# Reading the interface between a minibinder and an OsmC-like protein

The target is a bacterial OsmC-like protein. Its binding site combines an exposed β-strand with neighboring helices, whose surface mixes acidic and nonpolar side chains.

Target sequence: MAKKTVVVESKLNDKFVIASDIRGHKVVIDQPANAAGTDTGPTPLELMFASLAGCIGTIGRIVAMQKRIALRGMDIKVEGDLDVDGLLGKPIDGRVGFEGITISIHVDADLTDEEKEAFIHEVDSRCPVSENLMNATPVSVKLA

Starting binder, 64 residues: DSIIVLTIRPVDPAEAGRRLRRAGRVRGRVVFAVEQVIVRVAPDGRVRLVRRRTVAVTADDLRQ

The predicted pose of the binder on its target:
Amino acid sequence: MAKKTVVVESKLNDKFVIASDIRGHKVVIDQPANAAGTDTGPTPLELMFASLAGCIGTIGRIVAMQKRIALRGMDIKVEGDLDVDGLLGKPIDGRVGFEGITISIHVDADLTDEEKEAFIHEVDSRCPVSENLMNATPVSVKLA
Amino acid sequence: DSIIVLTIRPVDPAEAGRRLRRAGRVRGRVVFAVEQVIVRVAPDGRVRLVRRRTVAVTADDLRQ
């Protein structure tokens, strides 16, 4: 077993800025100005989608290297809708989370359409972020 | 120049349960289900289903 531990520590300021220093990489989460933020970084929901796109791209590169596919690049779009009343604490008829998430992928490689299908199927099957969306993951919340 | 589109969404547990039981994939009452659909979209807009996968949580899965 090759175990990997991922740790992120974040600090909220007196408004909506959430700053993280991750192995020396500075990541800033905020809200847009029209949502009372300072627009200094993406929202948490946008960063979740960027992480999903990033996982797909990273696994795509790994698979291409292992199979010796000349992958020039990938264009990845992630989109989803949610009812923001849930996160605002208002009553809703549905769920707080997204009603669905759609990932559109253009693969720039010398592959047939059928080979691109197989490539994406394998990438998806090896992507931890996609797997966490498909299967329940235990989440513990503790007051420190 | 085709695009691969992957959609992940919750689906009706009763409908998913009937389909999954018919296929022998679950034994019991499904209380929550997530469906992944992978399609290929041609430049002219034609859509080809590549894969449909359903992950189900049954009432037994929720027992402790």

The binder's first strand pairs with target residues I101, I103 and I105 through backbone hydrogen bonds. Its second and third strands face helical target residues between D113 and M134. Below, residues numbered 95 or higher belong to the target, and all others named belong to the binder.

All structures and changes in binding here are predictions, not measurements. Each variant is made from, and compared with, the baseline, meaning the best design so far.

## 1. I4->K and R53->W

I4, on the first strand, pairs with the backbone of target I105 and rests against E117 and I120. R53, on the third, only grazes D124 and M134. Together, the substitutions are computed to be strongly unfavorable.

No reliable bound arrangement emerges. Burying a charge near I120 may be costly, but the tryptophan could also be responsible.

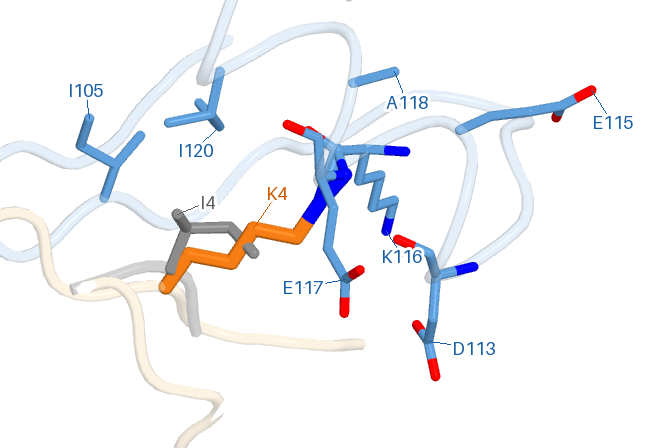
I4->K near target I105, E117 and I120, with the old side chain gray, the new one orange and target residues blue. The close-ups each come from a single predicted structure, whose polar contacts are dashed; the text goes by what most predictions agree on, which may be fewer bonds.

## 2. Q36->N and R51->A

Second-strand Q36 hydrogen-bonds to target D124 and touches M134, while third-strand R51 lies against H121 and hydrogen-bonds to it. Computed binding goes up, and both substitutions enter the baseline.

N36 preserves the glutamine's contacts. A51 still touches H121 without the hydrogen bond, and binder I38 now meets H121 and D124. Shorter side chains may let the sheet settle closer to the helix, though neither substitution can be credited alone.

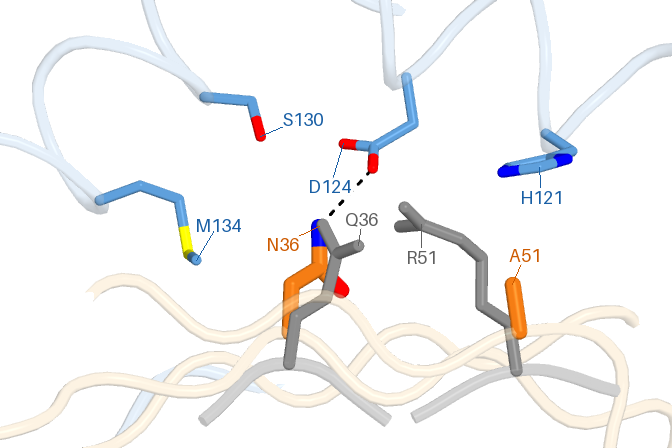
Q36->N and R51->A with target H121, D124 and M134.

## 3. L6->F

First-strand L6 pairs with the backbone of target I103, and its side chain meets I103 and D124. Phenylalanine is expected to reduce affinity.

The ring additionally reaches I105 and I120, but binder I8 loses L133 and I38 loses H121. Its bulk may displace neighboring parts of the interface.

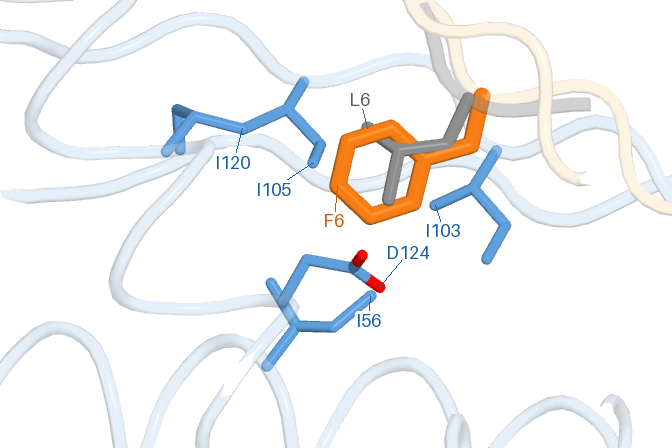
L6->F among target I103, I105, I120 and D124.

## 4. I4->V

The side chain of I4 lies against target E117 and I120. With valine, computed binding goes down.

V4 keeps the backbone bond and the I120 contact but falls short of E117. Being one carbon smaller, it probably underfills the space.

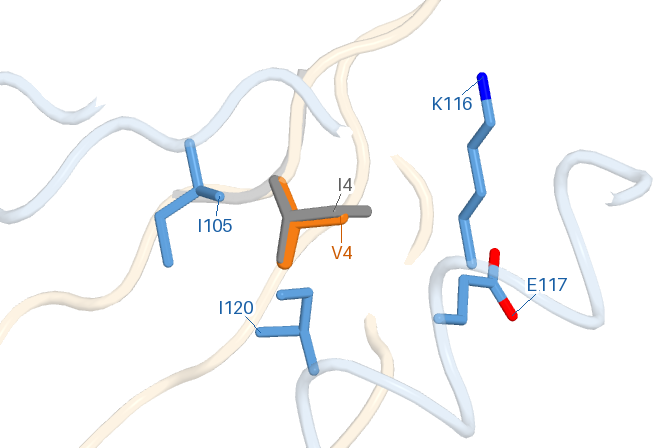
I4->V beside target I105, E117 and I120.

## 5. S2->Y

S2, in the binder's opening loop, hydrogen-bonds to target D113. A large loss of affinity is expected from this substitution.

The complex cannot be modelled with confidence, so the cause is uncertain. An aromatic ring may not fit where serine's small hydroxyl sits.

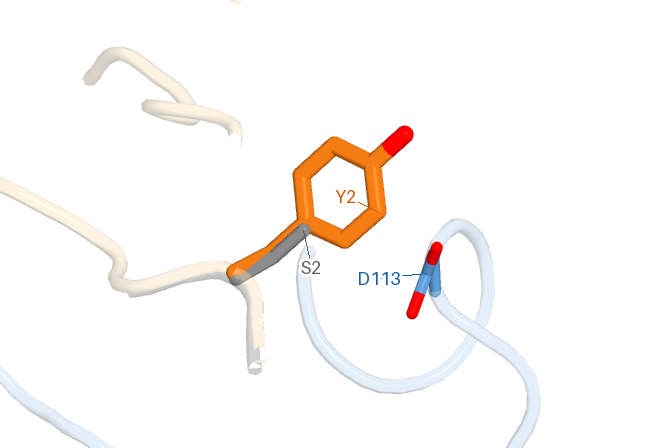
S2->Y next to target D113.

## 6. R40->E

In the baseline, second-strand R40 forms salt bridges with target D113 and E117. Reversing its charge sends computed binding sharply down.

E40 remains against both acidic residues, so attraction most likely gives way to repulsion. Binder I38 also loses contact with D124.

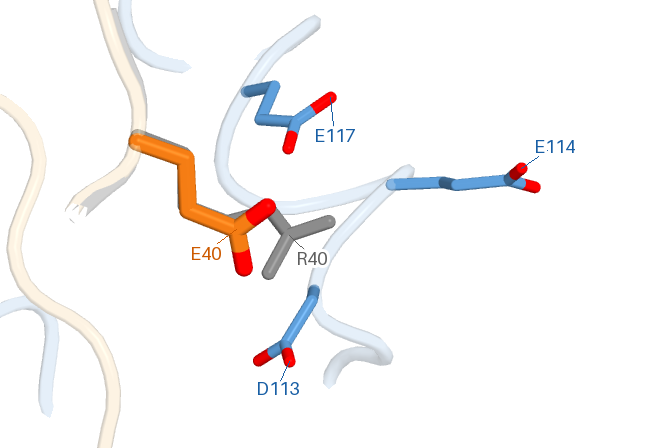
R40->E facing target D113, E114 and E117.

## 7. V50->K

V50, on the third strand, rests against target E117. Lysine here is computed to be highly unfavorable.

No dependable structure is available to explain this. Lysine might seem to suit a glutamate neighbor, but the position may need a compact, nonpolar side chain.

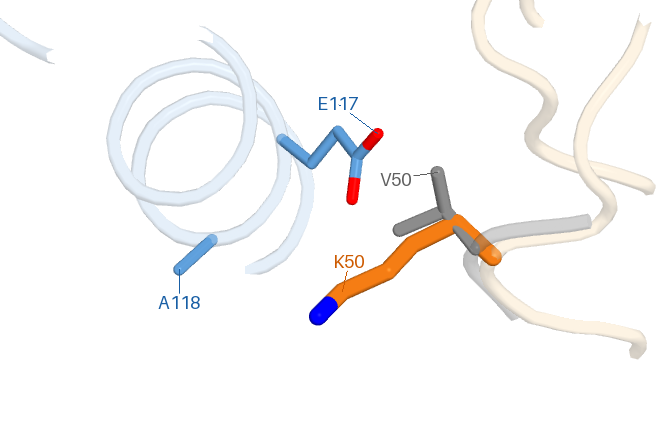
V50->K near target E117 and A118.

## 8. L6->I

L6 sits within the paired strand, touching target I103 and D124. Its isomer is expected to enhance affinity, and I6 joins the baseline.

I6 retains those contacts and adds I105 and I120. Phenylalanine reaches the same residues, but isoleucine does so without costing contacts elsewhere. Its β-branched shape, well suited to strands, probably fills the space without crowding it.

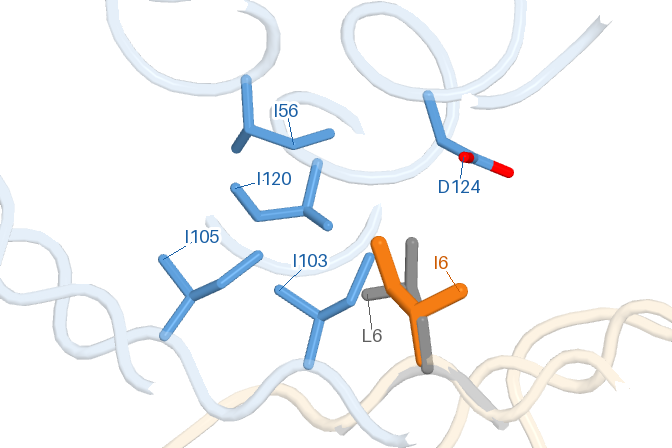
L6->I among target I103, I105, I120 and D124.

## 9. I4->N and I38->N

I4 contacts target E117 and I120, and second-strand I38 contacts H121 and D124. Computed binding goes down steeply for the pair.

N4 loses E117, N38 only skims the helix, and binder V5 and I6 lose packing against the target strand. New salt bridges from binder R48 and R53 do not compensate. Lost nonpolar surface at either position, or both, is the likely cause.

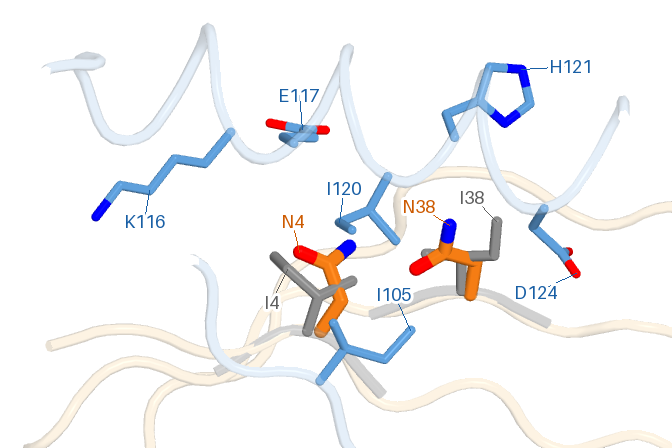
I4->N and I38->N with target E117, I120, H121 and D124.

## 10. S2->K

S2 offers a hydrogen bond to target D113. The change to lysine is computed to be unfavorable.

K2 forms a salt bridge with D113, but binder R40 loses its own bridge to that residue, and D1 loses one to K116. The new charge appears to compete with existing interactions.

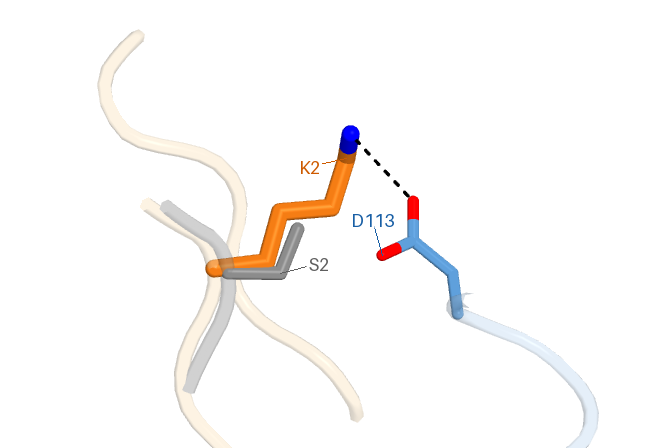
S2->K next to target D113.

## 11. S2->N and R48->M

S2 hydrogen-bonds to target D113, and third-strand R48 forms a salt bridge with E117. This variant is expected to reduce affinity.

N2 keeps the hydrogen bond, whereas M48 finds no lasting partner. Binder I3 and I8 also lose H106 and M134, respectively. The missing salt bridge is a plausible cause, although the larger residue at position 2 may contribute.

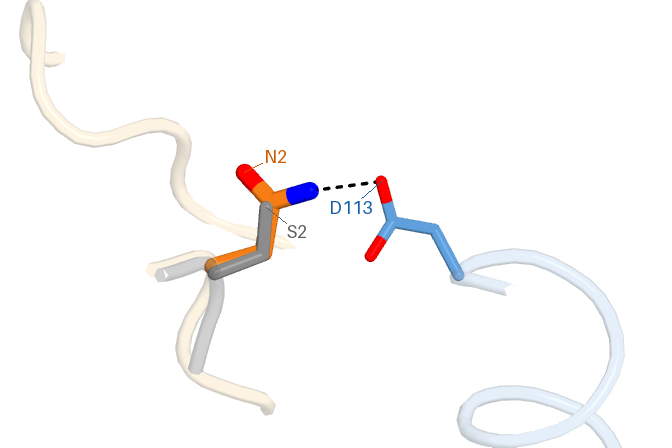
S2->N next to target D113.

## 12. I4->Q

I4 bridges the target's strand and helix, meeting I105, E117 and I120. Glutamine is computed to be very unfavorable.

Q4 keeps all these partners, so the contacts alone do not explain the result. A polar amide may pay a price for shedding water beside I120.

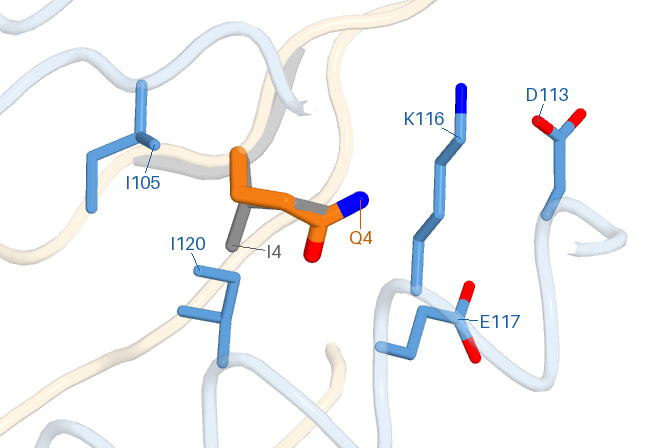
I4->Q beside target I105, E117 and I120.

## 13. V34->T

Second-strand V34 leans on target M134. Computed binding is essentially unchanged, and the baseline keeps valine.

T34 maintains the contact, and binder R53 gains a salt bridge with D124. Threonine's similar shape seems sufficient here.

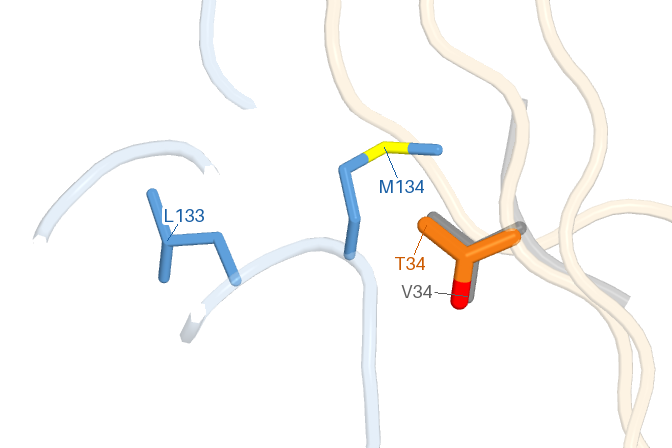
V34->T near target L133 and M134.

## 14. F32->H

F32, on the second strand, makes only glancing contact with target R95. Histidine is computed to be favorable and is carried into the baseline.

H32 has no persistent contact with the target, which leaves the gain unexplained. An indirect effect on the binder's own conformation is possible.

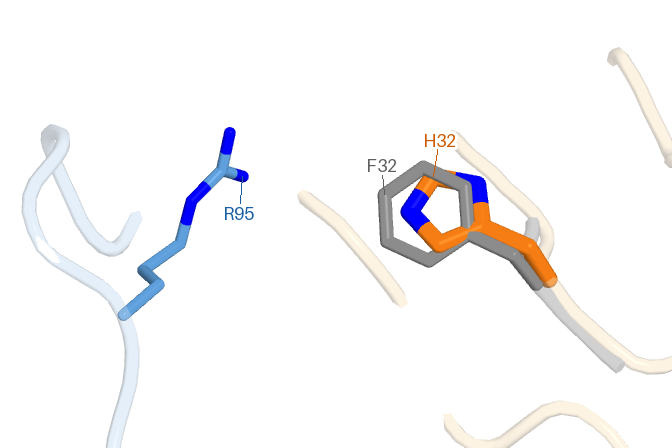
F32->H near target R95.

## 15. I4->F and R40->Y

I4 touches target E117 and I120, while R40 pairs its charge with D113 and E117. With both replaced, computed binding goes down.

F4 adds contact with K116, and Y40 hydrogen-bonds to D113 but cannot form salt bridges. Binder V5, I6 and I8 each lose some packing. Either the lost charge or crowding of the first strand could be responsible.

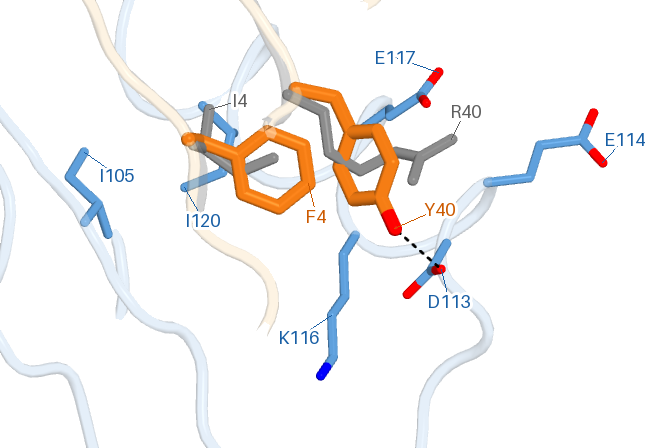
I4->F and R40->Y with target D113, K116, E117 and I120.

## 16. T7->V

First-strand T7 lightly brushes target I101 and T102. Expected affinity stays about level, so threonine remains.

V7 is just as loosely engaged, suggesting that this side chain matters little. New contacts from binder I4 to K116 and R53 to D124 bring no evident benefit.

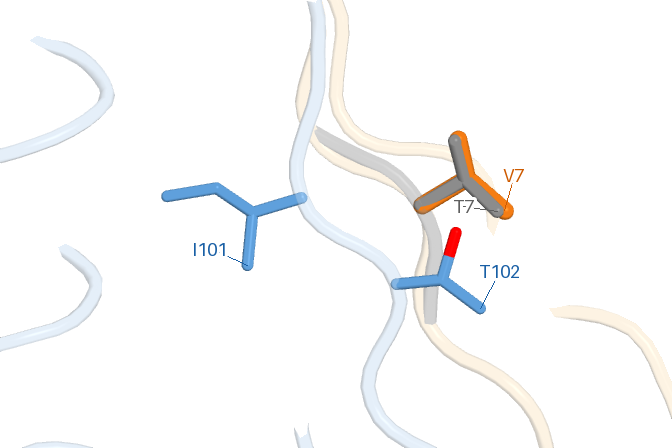
T7->V alongside target I101 and T102.

## 17. E35->Q

E35, on the second strand, scarcely reaches target M134. Removing its charge is computed to be neutral, and the substitution is not kept.

Q35 is equally peripheral, which probably explains the indifference.

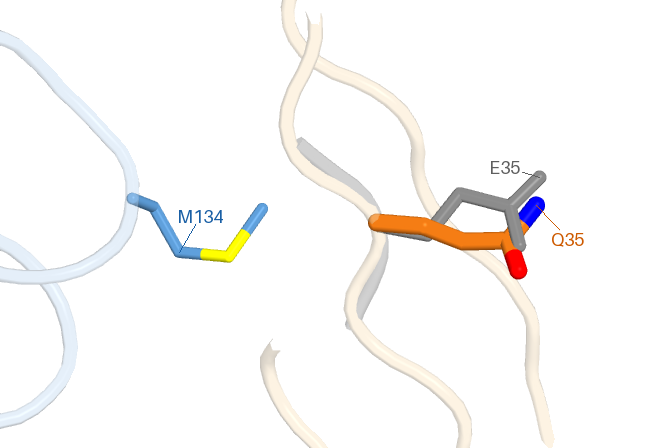
E35->Q near target M134.

## 18. I6->T

I6 nestles among target I103, I105, I120 and D124. Threonine is expected to reduce affinity.

Only the backbone bond to I103 survives. Threonine is also β-branched, so branching apparently needs to come with enough nonpolar bulk.

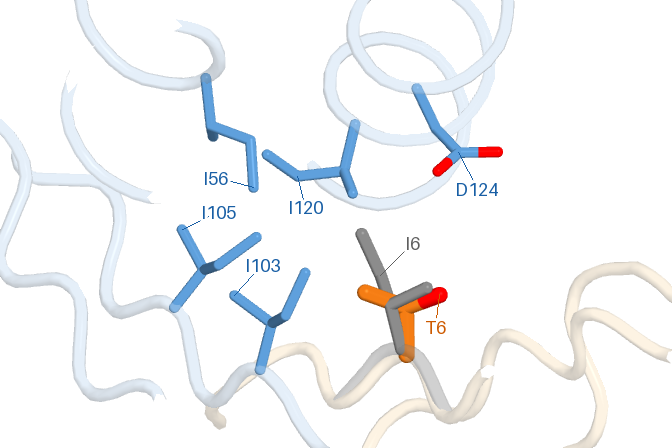
I6->T among target I103, I105, I120 and D124.

## 19. V34->Y and I38->S

V34 contacts target M134, and I38 lies against H121. The combination is computed to be strongly unfavorable.

Y34 still meets M134, but S38 holds no stable contact. Binder I6 loses I105 and A51 loses H121, although T7 gains a hydrogen bond to T102. As in variant 9, a small polar residue at position 38 may remove useful packing, but neither variant isolates that effect.

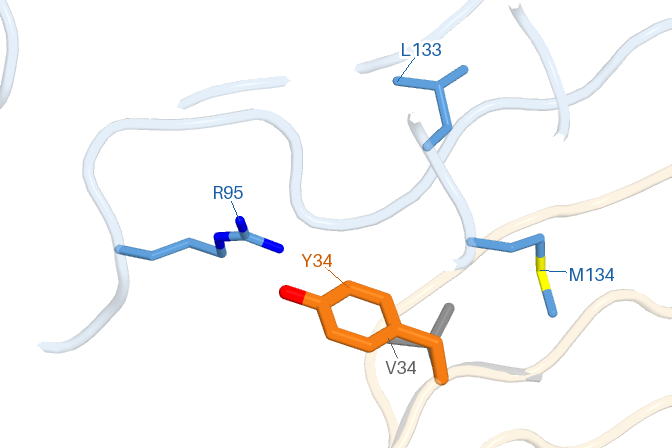
V34->Y with target R95, L133 and M134.

## The resulting design

The best design is variant 14, which carries L6->I, F32->H, Q36->N and R51->A. Its computed binding is far better than that of the start, and its interface is predicted with confidence.

Final sequence: DSIIVITIRPVDPAEAGRRLRRAGRVRGRVVHAVENVIVRVAPDGRVRLVARRTVAVTADDLRQ

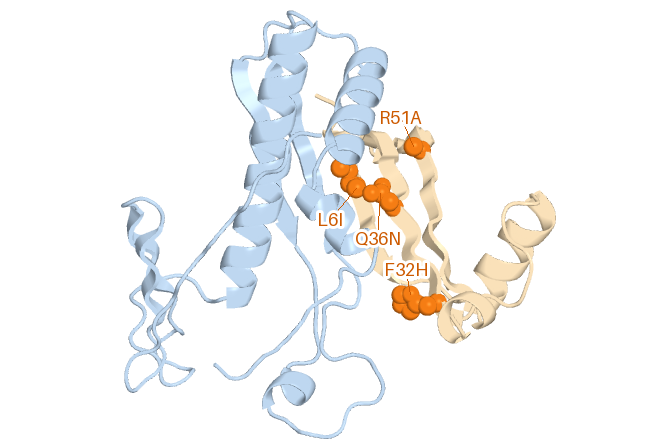
The final complex, with the target pale blue, the binder pale orange and side chains that differ from the start as orange spheres.

## What this target wants from a binder

The predictions favor a strand paired with target I101, I103 and I105 through binder positions 8, 6 and 4, each bearing a nonpolar side chain. Isoleucine is the best residue tried at 4 and 6, where variants with smaller, polar or aromatic replacements fare worse.

Opposite target D113 and E117, they favor arginine at 40 and probably 48, a small hydrogen-bonding serine at 2, and valine at 50. Around H121, D124 and M134, they favor N36 together with A51, probably a nonpolar residue at 38, and valine or threonine at 34. At the margins, histidine is preferred to phenylalanine at 32, while 7 and 35 tolerate conservative substitutions.

The predictions argue against negative charge at 40, lysine at 50, large side chains at 2, and added contacts that come at the expense of neighboring ones.